Reading a nanobody interface, round by round

The target is a WGR domain-containing protein from Streptosporangiaceae, possibly a single domain of it. Its sequence: MVRAIGWELHYRDASANSNKVYRVIVTHRLLITNYAKYGALGQFQFQALPSLAQVRDRAVRITTEKERKGYRASRPVTEFEIALDDYSEVCDGDQGVQRHVRQRILDNLLAAAPELTHD

The binder is a nanobody of 124 residues, starting as: QVQLVESGGSLVQPGGSLRLSCAASGRTSDIYTAGWFRQAPGKEREFVAAINLSDGSTNYADSAKGRFTLSRDNTKNTVYLQMNSLKPDDTAVYYCAASRTSTLYNNEILVSYWGQGTQVTVSS

In silico complex, binder last:
Amino acid sequence: MVRAIGWELHYRDASANSNKVYRVIVTHRLLITNYAKYGALGQFQFQALPSLAQVRDRAVRITTEKERKGYRASRPVTEFEIALDDYSEVCDGDQGVQRHVRQRILDNLLAAAPELTHD
Amino acid sequence: QVQLVESGGSLVQPGGSLRLSCAASGRTSDIYTAGWFRQAPGKEREFVAAINLSDGSTNYADSAKGRFTLSRDNTKNTVYLQMNSLKPDDTAVYYCAASRTSTLYNNEILVSYWGQGTQVTVSS
Repeated sequence: MVRAIGWELHYRDASANSNKVYRVIVTHRLLITNYAKYGALGQFQFQALPSLAQVRDRAVRITTEKERKGYRASRPVTEFEIALDDYSEVCDGDQGVQRHVRQRILDNLLAAAPELTHD
Repeated sequence: QVQLVESGGSLVQPGGSLRLSCAASGRTSDIYTAGWFRQAPGKEREFVAAINLSDGSTNYADSAKGRFTLSRDNTKNTVYLQMNSLKPDDTAVYYCAASRTSTLYNNEILVSYWGQGTQVTVSS
């Protein structure tokens, strides 16, 4: 198992029929982002960067940008694990990752992360 | 650029109280969350408490709940950590932390600025 850290931001605007989530996951030198309609698998980006410091800086920038657009945390920063075989599929930033690998990574984050209950 | 300066770390007896201060200077308009982490010898640095600087809401680690209170003075760009009922397990270097994020503050991954740390020692 490989240690990862992830969080989830939620944007909801009923007047615009908008209900979507943005997720950020950091592990070693890999940045994973996931953008989806609420409840859907959505789209993933996998980006390998030269250092953890660079991954961290980009994750902060992305999170700040989403917050300025009205996203709010719906799950706090959470430590979780990714299966070694799944990490091996994604660790180089290859975007051709199979759907079931993406689904397992997301499922592991959501299983570990409590929802924030005070809307 | 933001600078964070802690003060108030001391040696205290078990059951005692201590108040830490963290003053921020520089371009503080980009800071939305401030708080405290701590690192005991041989351990990883861990979250203690954080405050959202716009609405004043606070969050505490389980080890701090009921004993520690985080507050702020926006006119002085300063946050305070009141620590009561101190135990030997509270012995650590306490670091002030500030984040450019407003809703994700309970993990150091999102901390943008750190203070130098102040030593708190709880011993008889």

No binder here has been made or assayed, so structures and binding outcomes alike are computed. Numbering runs sequentially along each chain and follows no antibody scheme.

The target's site combines helical residues, including R56, V60, T63 and E67, with strand residues I5, W7 and A73 and loop residue V77. The nanobody meets it with its third binding loop, CDR3. Each round modifies the current lead, the best design so far.

Round 1. What would you expect R100→Q, in the binder's CDR3, to do to binding strength?

Prediction: Probably nothing, and the current lead stays. Arginine only brushes target V60 and T64. Glutamine settles against V60, but binder T103 loses contact with target A73, so gain and loss may cancel.

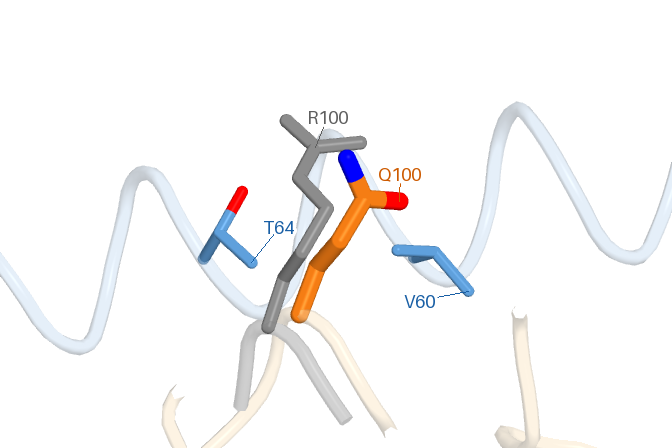
R100→Q beside target V60 and T64, with the old side chain gray, the new one orange and target residues blue. In every panel, a dashed line is a polar contact in that particular model; some don't hold up in repeat predictions, and the text doesn't count them.

Round 2. How would N107→Y with V111→E, both in CDR3, affect complex formation?

Prediction: It is strongly disfavoured. Binder N107 rests on target V77, and V111 makes a backbone hydrogen bond to target R56. The variant cannot be placed reliably, so its contacts are unknown. Either the bulky ring or the new charge could be responsible.

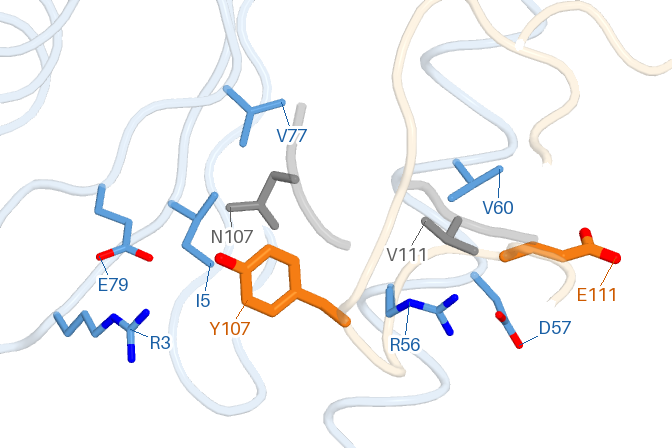
N107→Y and V111→E, overlaid on the current lead's pose, near target R56, D57, V77 and E79.

Round 3. Does T101→V with L110→W in CDR3 reduce affinity?

Prediction: Yes, sharply. Binder T101 lies against target T63, while L110 sits on a hydrophobic patch of target W7, V60 and V77. No dependable complex emerges. Tryptophan may be too large for that patch, though valine also removes the threonine's hydroxyl.

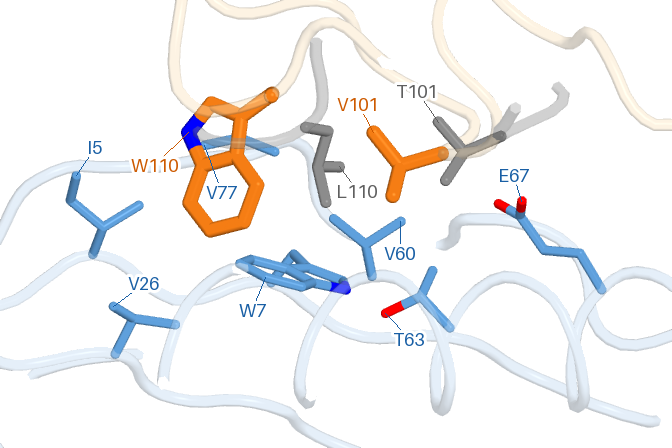
T101→V and L110→W with target W7, V60, T63 and V77.

Round 4. True or false: would V111→I in CDR3 outperform the current lead in binding?

Prediction: False, the two roughly tie, and valine stays. The backbone hydrogen bond to target R56 disappears and isoleucine finds no lasting partner, but binder N106 gains contact with target V77, perhaps compensating.

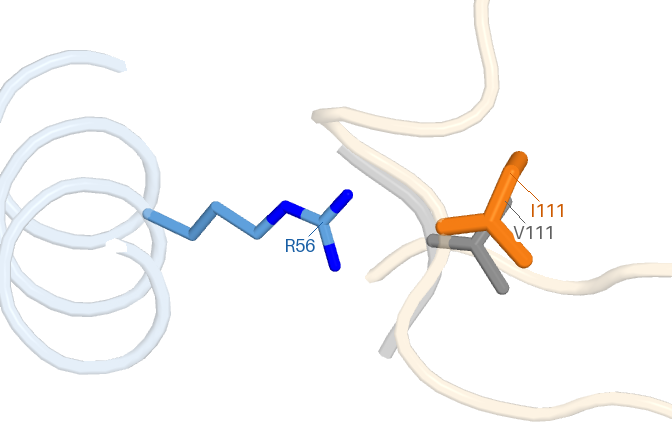
V111→I beside target R56.

Round 5. Could T101→V with L110→R give the binder a tighter hold?

Prediction: No, a much looser one. The contacts of T101 with target T63 and of L110 with the hydrophobic patch give way to an uncertain placement. Burying a charge among nonpolar groups is usually costly, but this variant shares T101→V with round 3, so valine could explain both results.

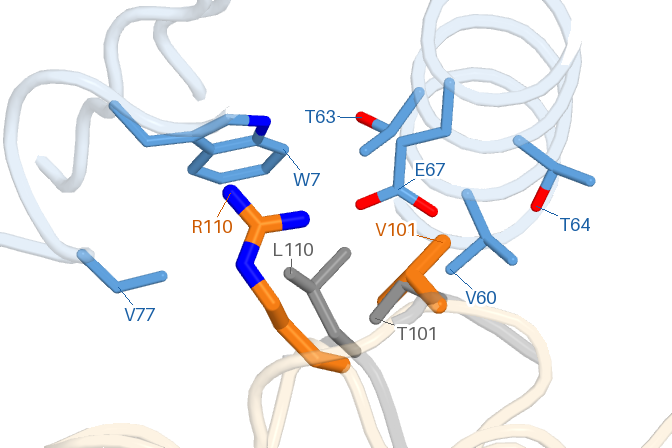
T101→V and L110→R, overlaid on the current lead's pose, with target W7, V60, T63 and V77.

Round 6. What, if anything, would T101→L with L104→S in CDR3 do to binding strength?

Prediction: Probably weaken it. Leucine at 101 reaches beyond target T63 to T64 and E67. However, serine gives up the light contact of L104 with target P76 and V77, and binder I109 comes off target W7. Extra packing in one place may disturb the loop elsewhere.

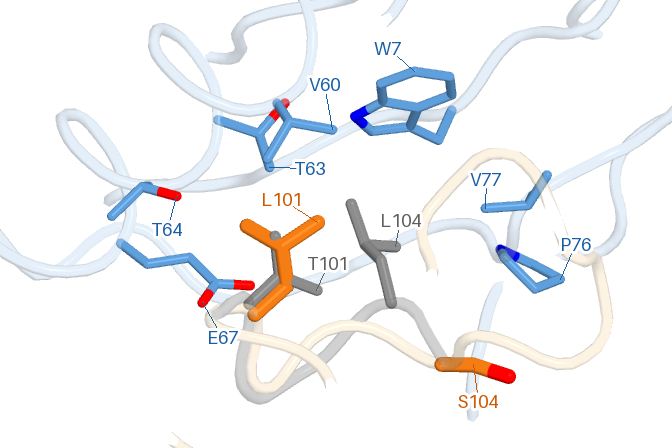
T101→L and L104→S with target W7, T63, T64, E67, P76 and V77.

Round 7. What outcome do you predict for complex formation with T101→G?

Prediction: It is strongly disfavoured, with no trustworthy bound arrangement. Glycine removes the side chain that meets target T63 and makes the backbone more flexible. This lone substitution suggests that threonine supplies needed packing, loop shape or both.

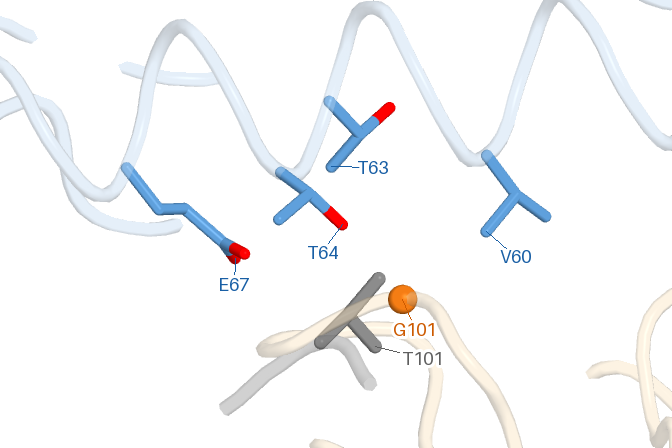
T101→G with target V60, T63, T64 and E67.

Round 8. Does R100→Q with Y105→W in CDR3 reduce affinity?

Prediction: No, it raises it, and this variant becomes the current lead. Tyrosine has no stable target contact, whereas the larger tryptophan lies against target V77, and binder N107 gains contact with target I5. Position 100 stays peripheral, grazing target T64 and E67 instead of V60 and T64. Since R100→Q alone ties, tryptophan likely supplies the gain by covering nonpolar surface.

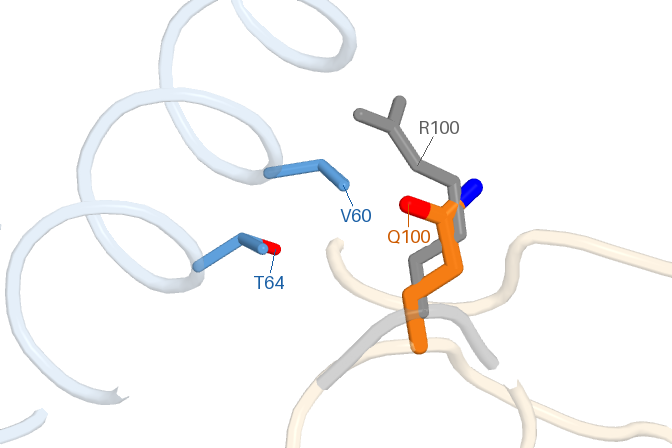
R100→Q beside target V60 and T64.

Round 9. True or false: would W105→Y with L110→I bind better than the current lead?

Prediction: False, it falls far behind and has no credible placement. It removes the tryptophan on target V77 and reshapes the leucine on target W7, V60 and V77. The starting design forms an interface with Y105, which casts suspicion on isoleucine's different branching.

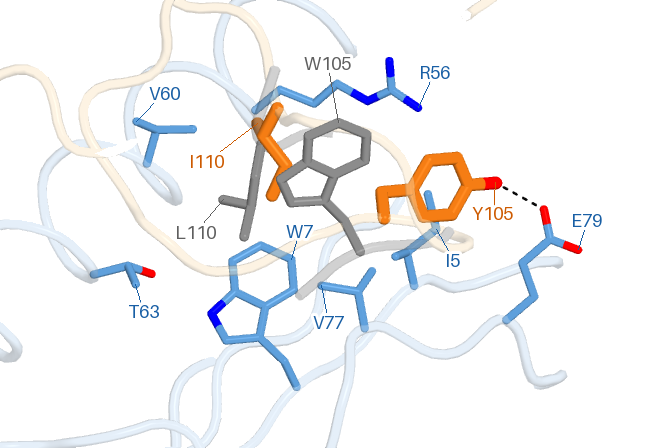
W105→Y and L110→I with target W7, V60 and V77.

Round 10. Could S102→P in CDR3 tighten the hold?

Prediction: No, it loosens it greatly, leaving the complex ill defined. In the current lead, S102 hydrogen-bonds to target E67 through both backbone and side chain. Proline lacks an amide hydrogen and a hydroxyl, and its ring restricts the backbone, so it probably breaks this anchor.

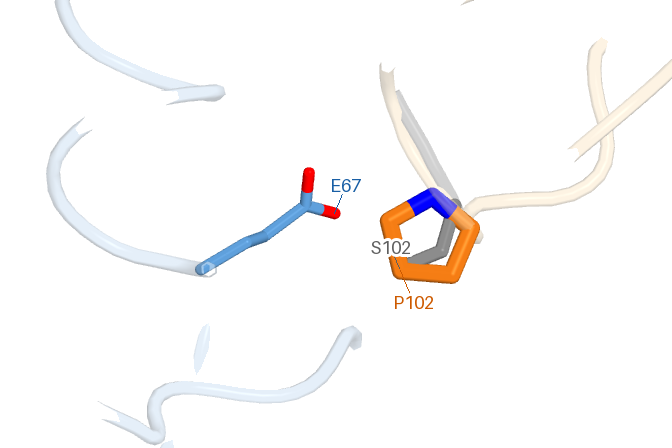
S102→P beside target E67.

Round 11. What would you expect L104→W to do to binding strength?

Prediction: Probably weaken it. Leucine skims target P76 and V77, while tryptophan skims only V77. The larger ring adds no packing, though such faint contacts hardly explain the decline.

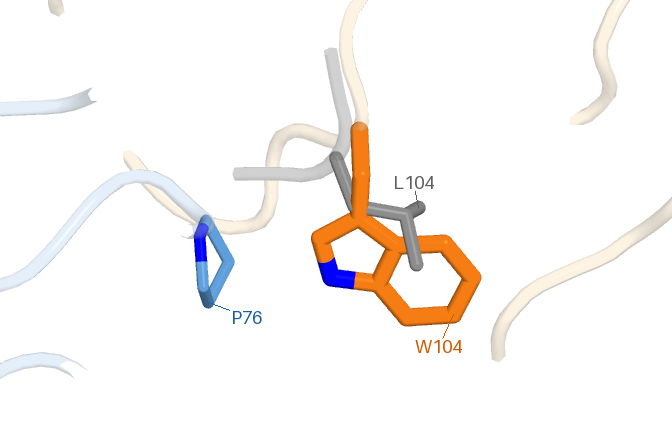
L104→W beside target P76.

Round 12. How would complex formation respond to Q100→H with T103→I in CDR3?

Prediction: It is disfavoured. Histidine grazes target T64 and E67 just as glutamine does. Isoleucine keeps contact with target A73 and adds W7, L9, T63 and P76, while binder I109 and V111 gain backbone hydrogen bonds to target R56. Yet the hydrogen bonds from T103 to target E67 vanish, a loss that may outweigh those additions.

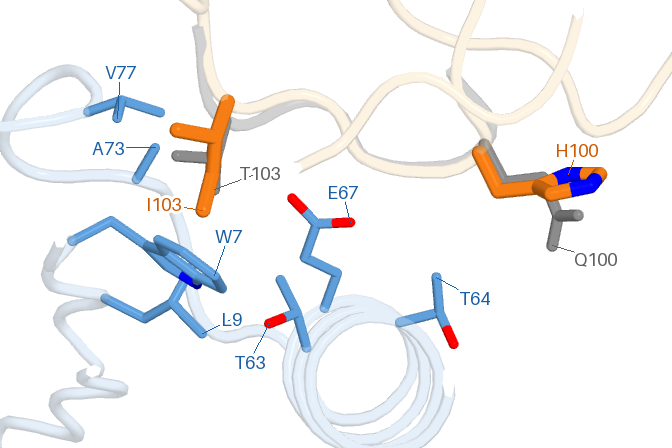
Q100→H and T103→I with target W7, L9, T63, T64, E67 and A73.

Round 13. Does L104→R with L110→I reduce affinity?

Prediction: Yes, severely, and the new contacts cannot be read with confidence. L104 only brushes target P76 and V77, whereas L110 occupies the hydrophobic patch. Isoleucine is again suspect, but the added charge may contribute.

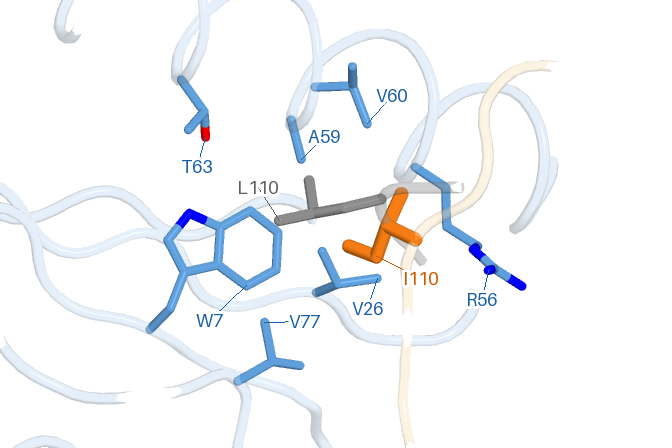
L110→I with target W7, V26, V60 and V77.

Round 14. True or false: would T101→Y with N106→W in CDR3 outperform the current lead?

Prediction: False, it binds far more weakly, with no settled position on the target. T101 fits against target V60 and T63, while N106 lightly meets target V77 and T78. Tyrosine may crowd the helix, but its effect cannot be separated from tryptophan's.

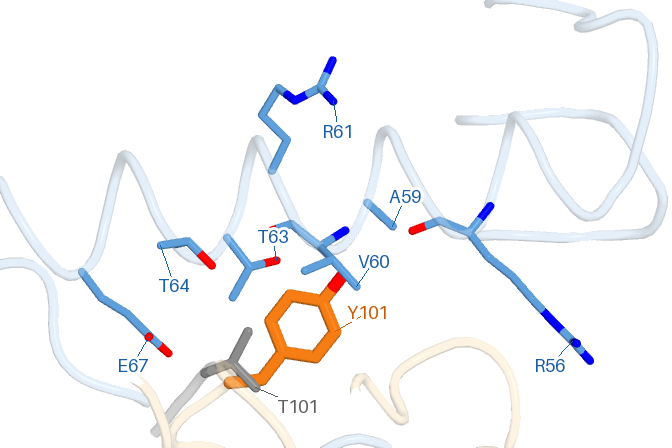
T101→Y, overlaid on the current lead's pose, with target V60, T63, T64 and E67.

Round 15. Could Q100→R with L104→S give a tighter hold?

Prediction: No, a looser one. Arginine trades light contact with target T64 and E67 for packing against V60. Serine trades light contact with target P76 and V77 for a hydrogen bond between its backbone and that of V77. These apparent gains do not explain the result.

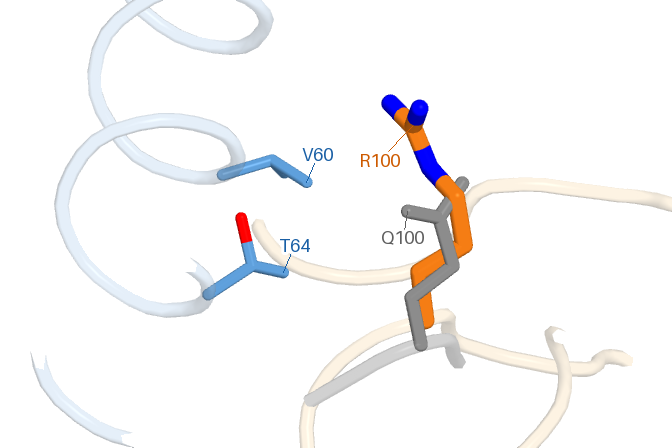
Q100→R beside target V60 and T64.

Round 16. What would N52→S with S57→T, in the binder's CDR2 loop, do to binding strength?

Prediction: Probably strengthen it, and both join the current lead. Neither position touches the target consistently before or after, so contacts offer no explanation. An indirect effect on loop shape is possible, and neither substitution can be credited alone.

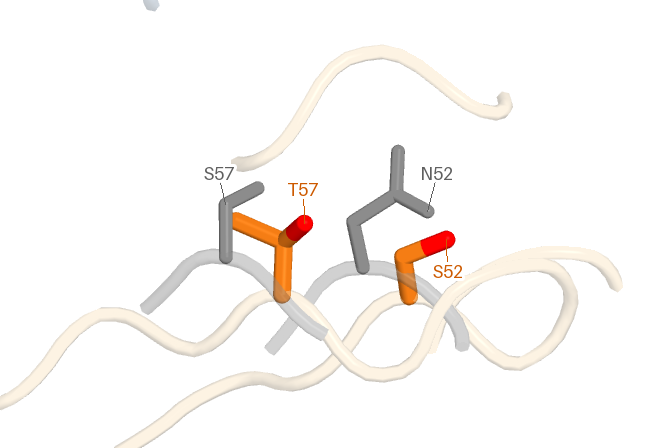
N52→S and S57→T, with no target residue near enough to draw.

Round 17. What do you predict S102→R does to complex formation?

Prediction: It is favoured, and the arginine is carried forward. Unlike proline, arginine keeps serine's backbone hydrogen bond to target E67, and it also lies against that acidic residue. This appears to outweigh the like charge of nearby target R72 and the loss of both binder N107's hydrogen bond to target E79 and binder L110's contact with target V77.

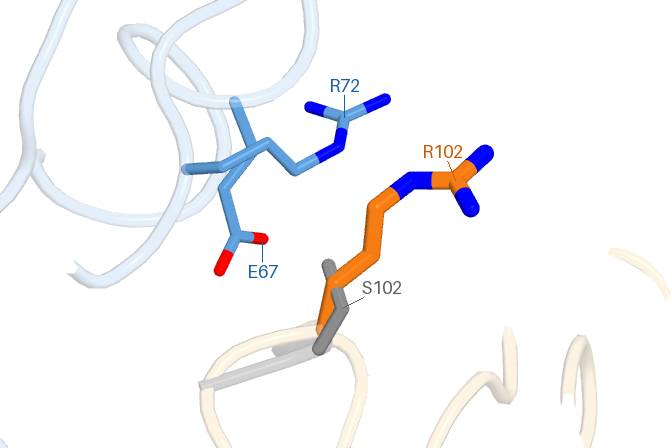
S102→R with target E67 and R72.

Round 18. Does N106→T with N107→S reduce affinity?

Prediction: Yes, it reduces it. Threonine turns a glancing contact with target V77 into a hydrogen bond to its backbone. Serine still brushes target I5 and V77 but no longer reaches E79. Its shorter reach might matter, though the contacts leave the cause unclear.

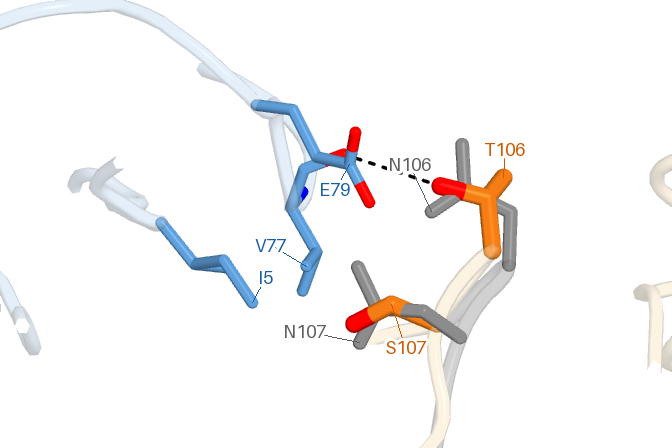
N106→T and N107→S with target I5, V77 and E79.

The best design overall comes from round 17 and carries N52→S, S57→T, R100→Q, S102→R and Y105→W. It is predicted to bind far better than the starting nanobody, with a confidently modelled interface. Its sequence: QVQLVESGGSLVQPGGSLRLSCAASGRTSDIYTAGWFRQAPGKEREFVAAISLSDGTTNYADSAKGRFTLSRDNTKNTVYLQMNSLKPDDTAVYYCAASQTRTLWNNEILVSYWGQGTQVTVSS

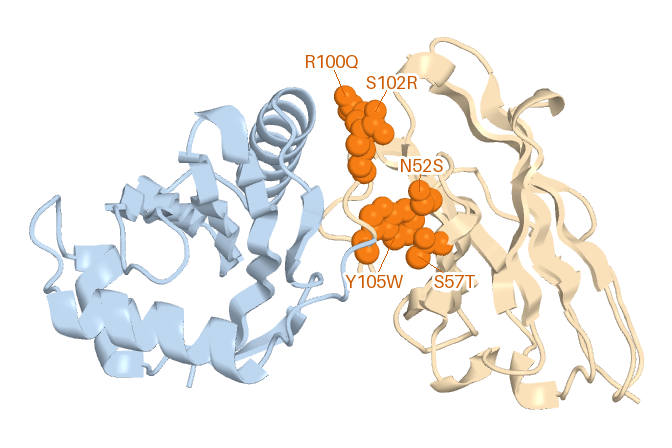
The whole final complex, with the target pale blue, the binder pale orange and side chains that differ from the start as orange spheres.

The predictions favour a CDR3 that combines polar anchoring with hydrophobic packing. Binder R102 and T103 hydrogen-bond to target E67, which suggests keeping a backbone donor at 102 and a hydroxyl at 103. Beside them, compact T101 fits against target V60, T63 and T64. Aliphatic side chains cover the neighbouring patch, with binder I109 on target I5, W7, V26 and R56, and binder L110 on target W7 and V60.

Around this core, the predictions favour tryptophan at binder position 105, leucine at 104, asparagines at 106 and 107, and the CDR2 pair S52 and T57. They argue against glycine at 101, proline at 102, and trading the hydrogen bonds to target E67 for more packing. Every variant that replaces T101 or L110 fares worse, so both are best retained, although L110 is only ever changed alongside another position.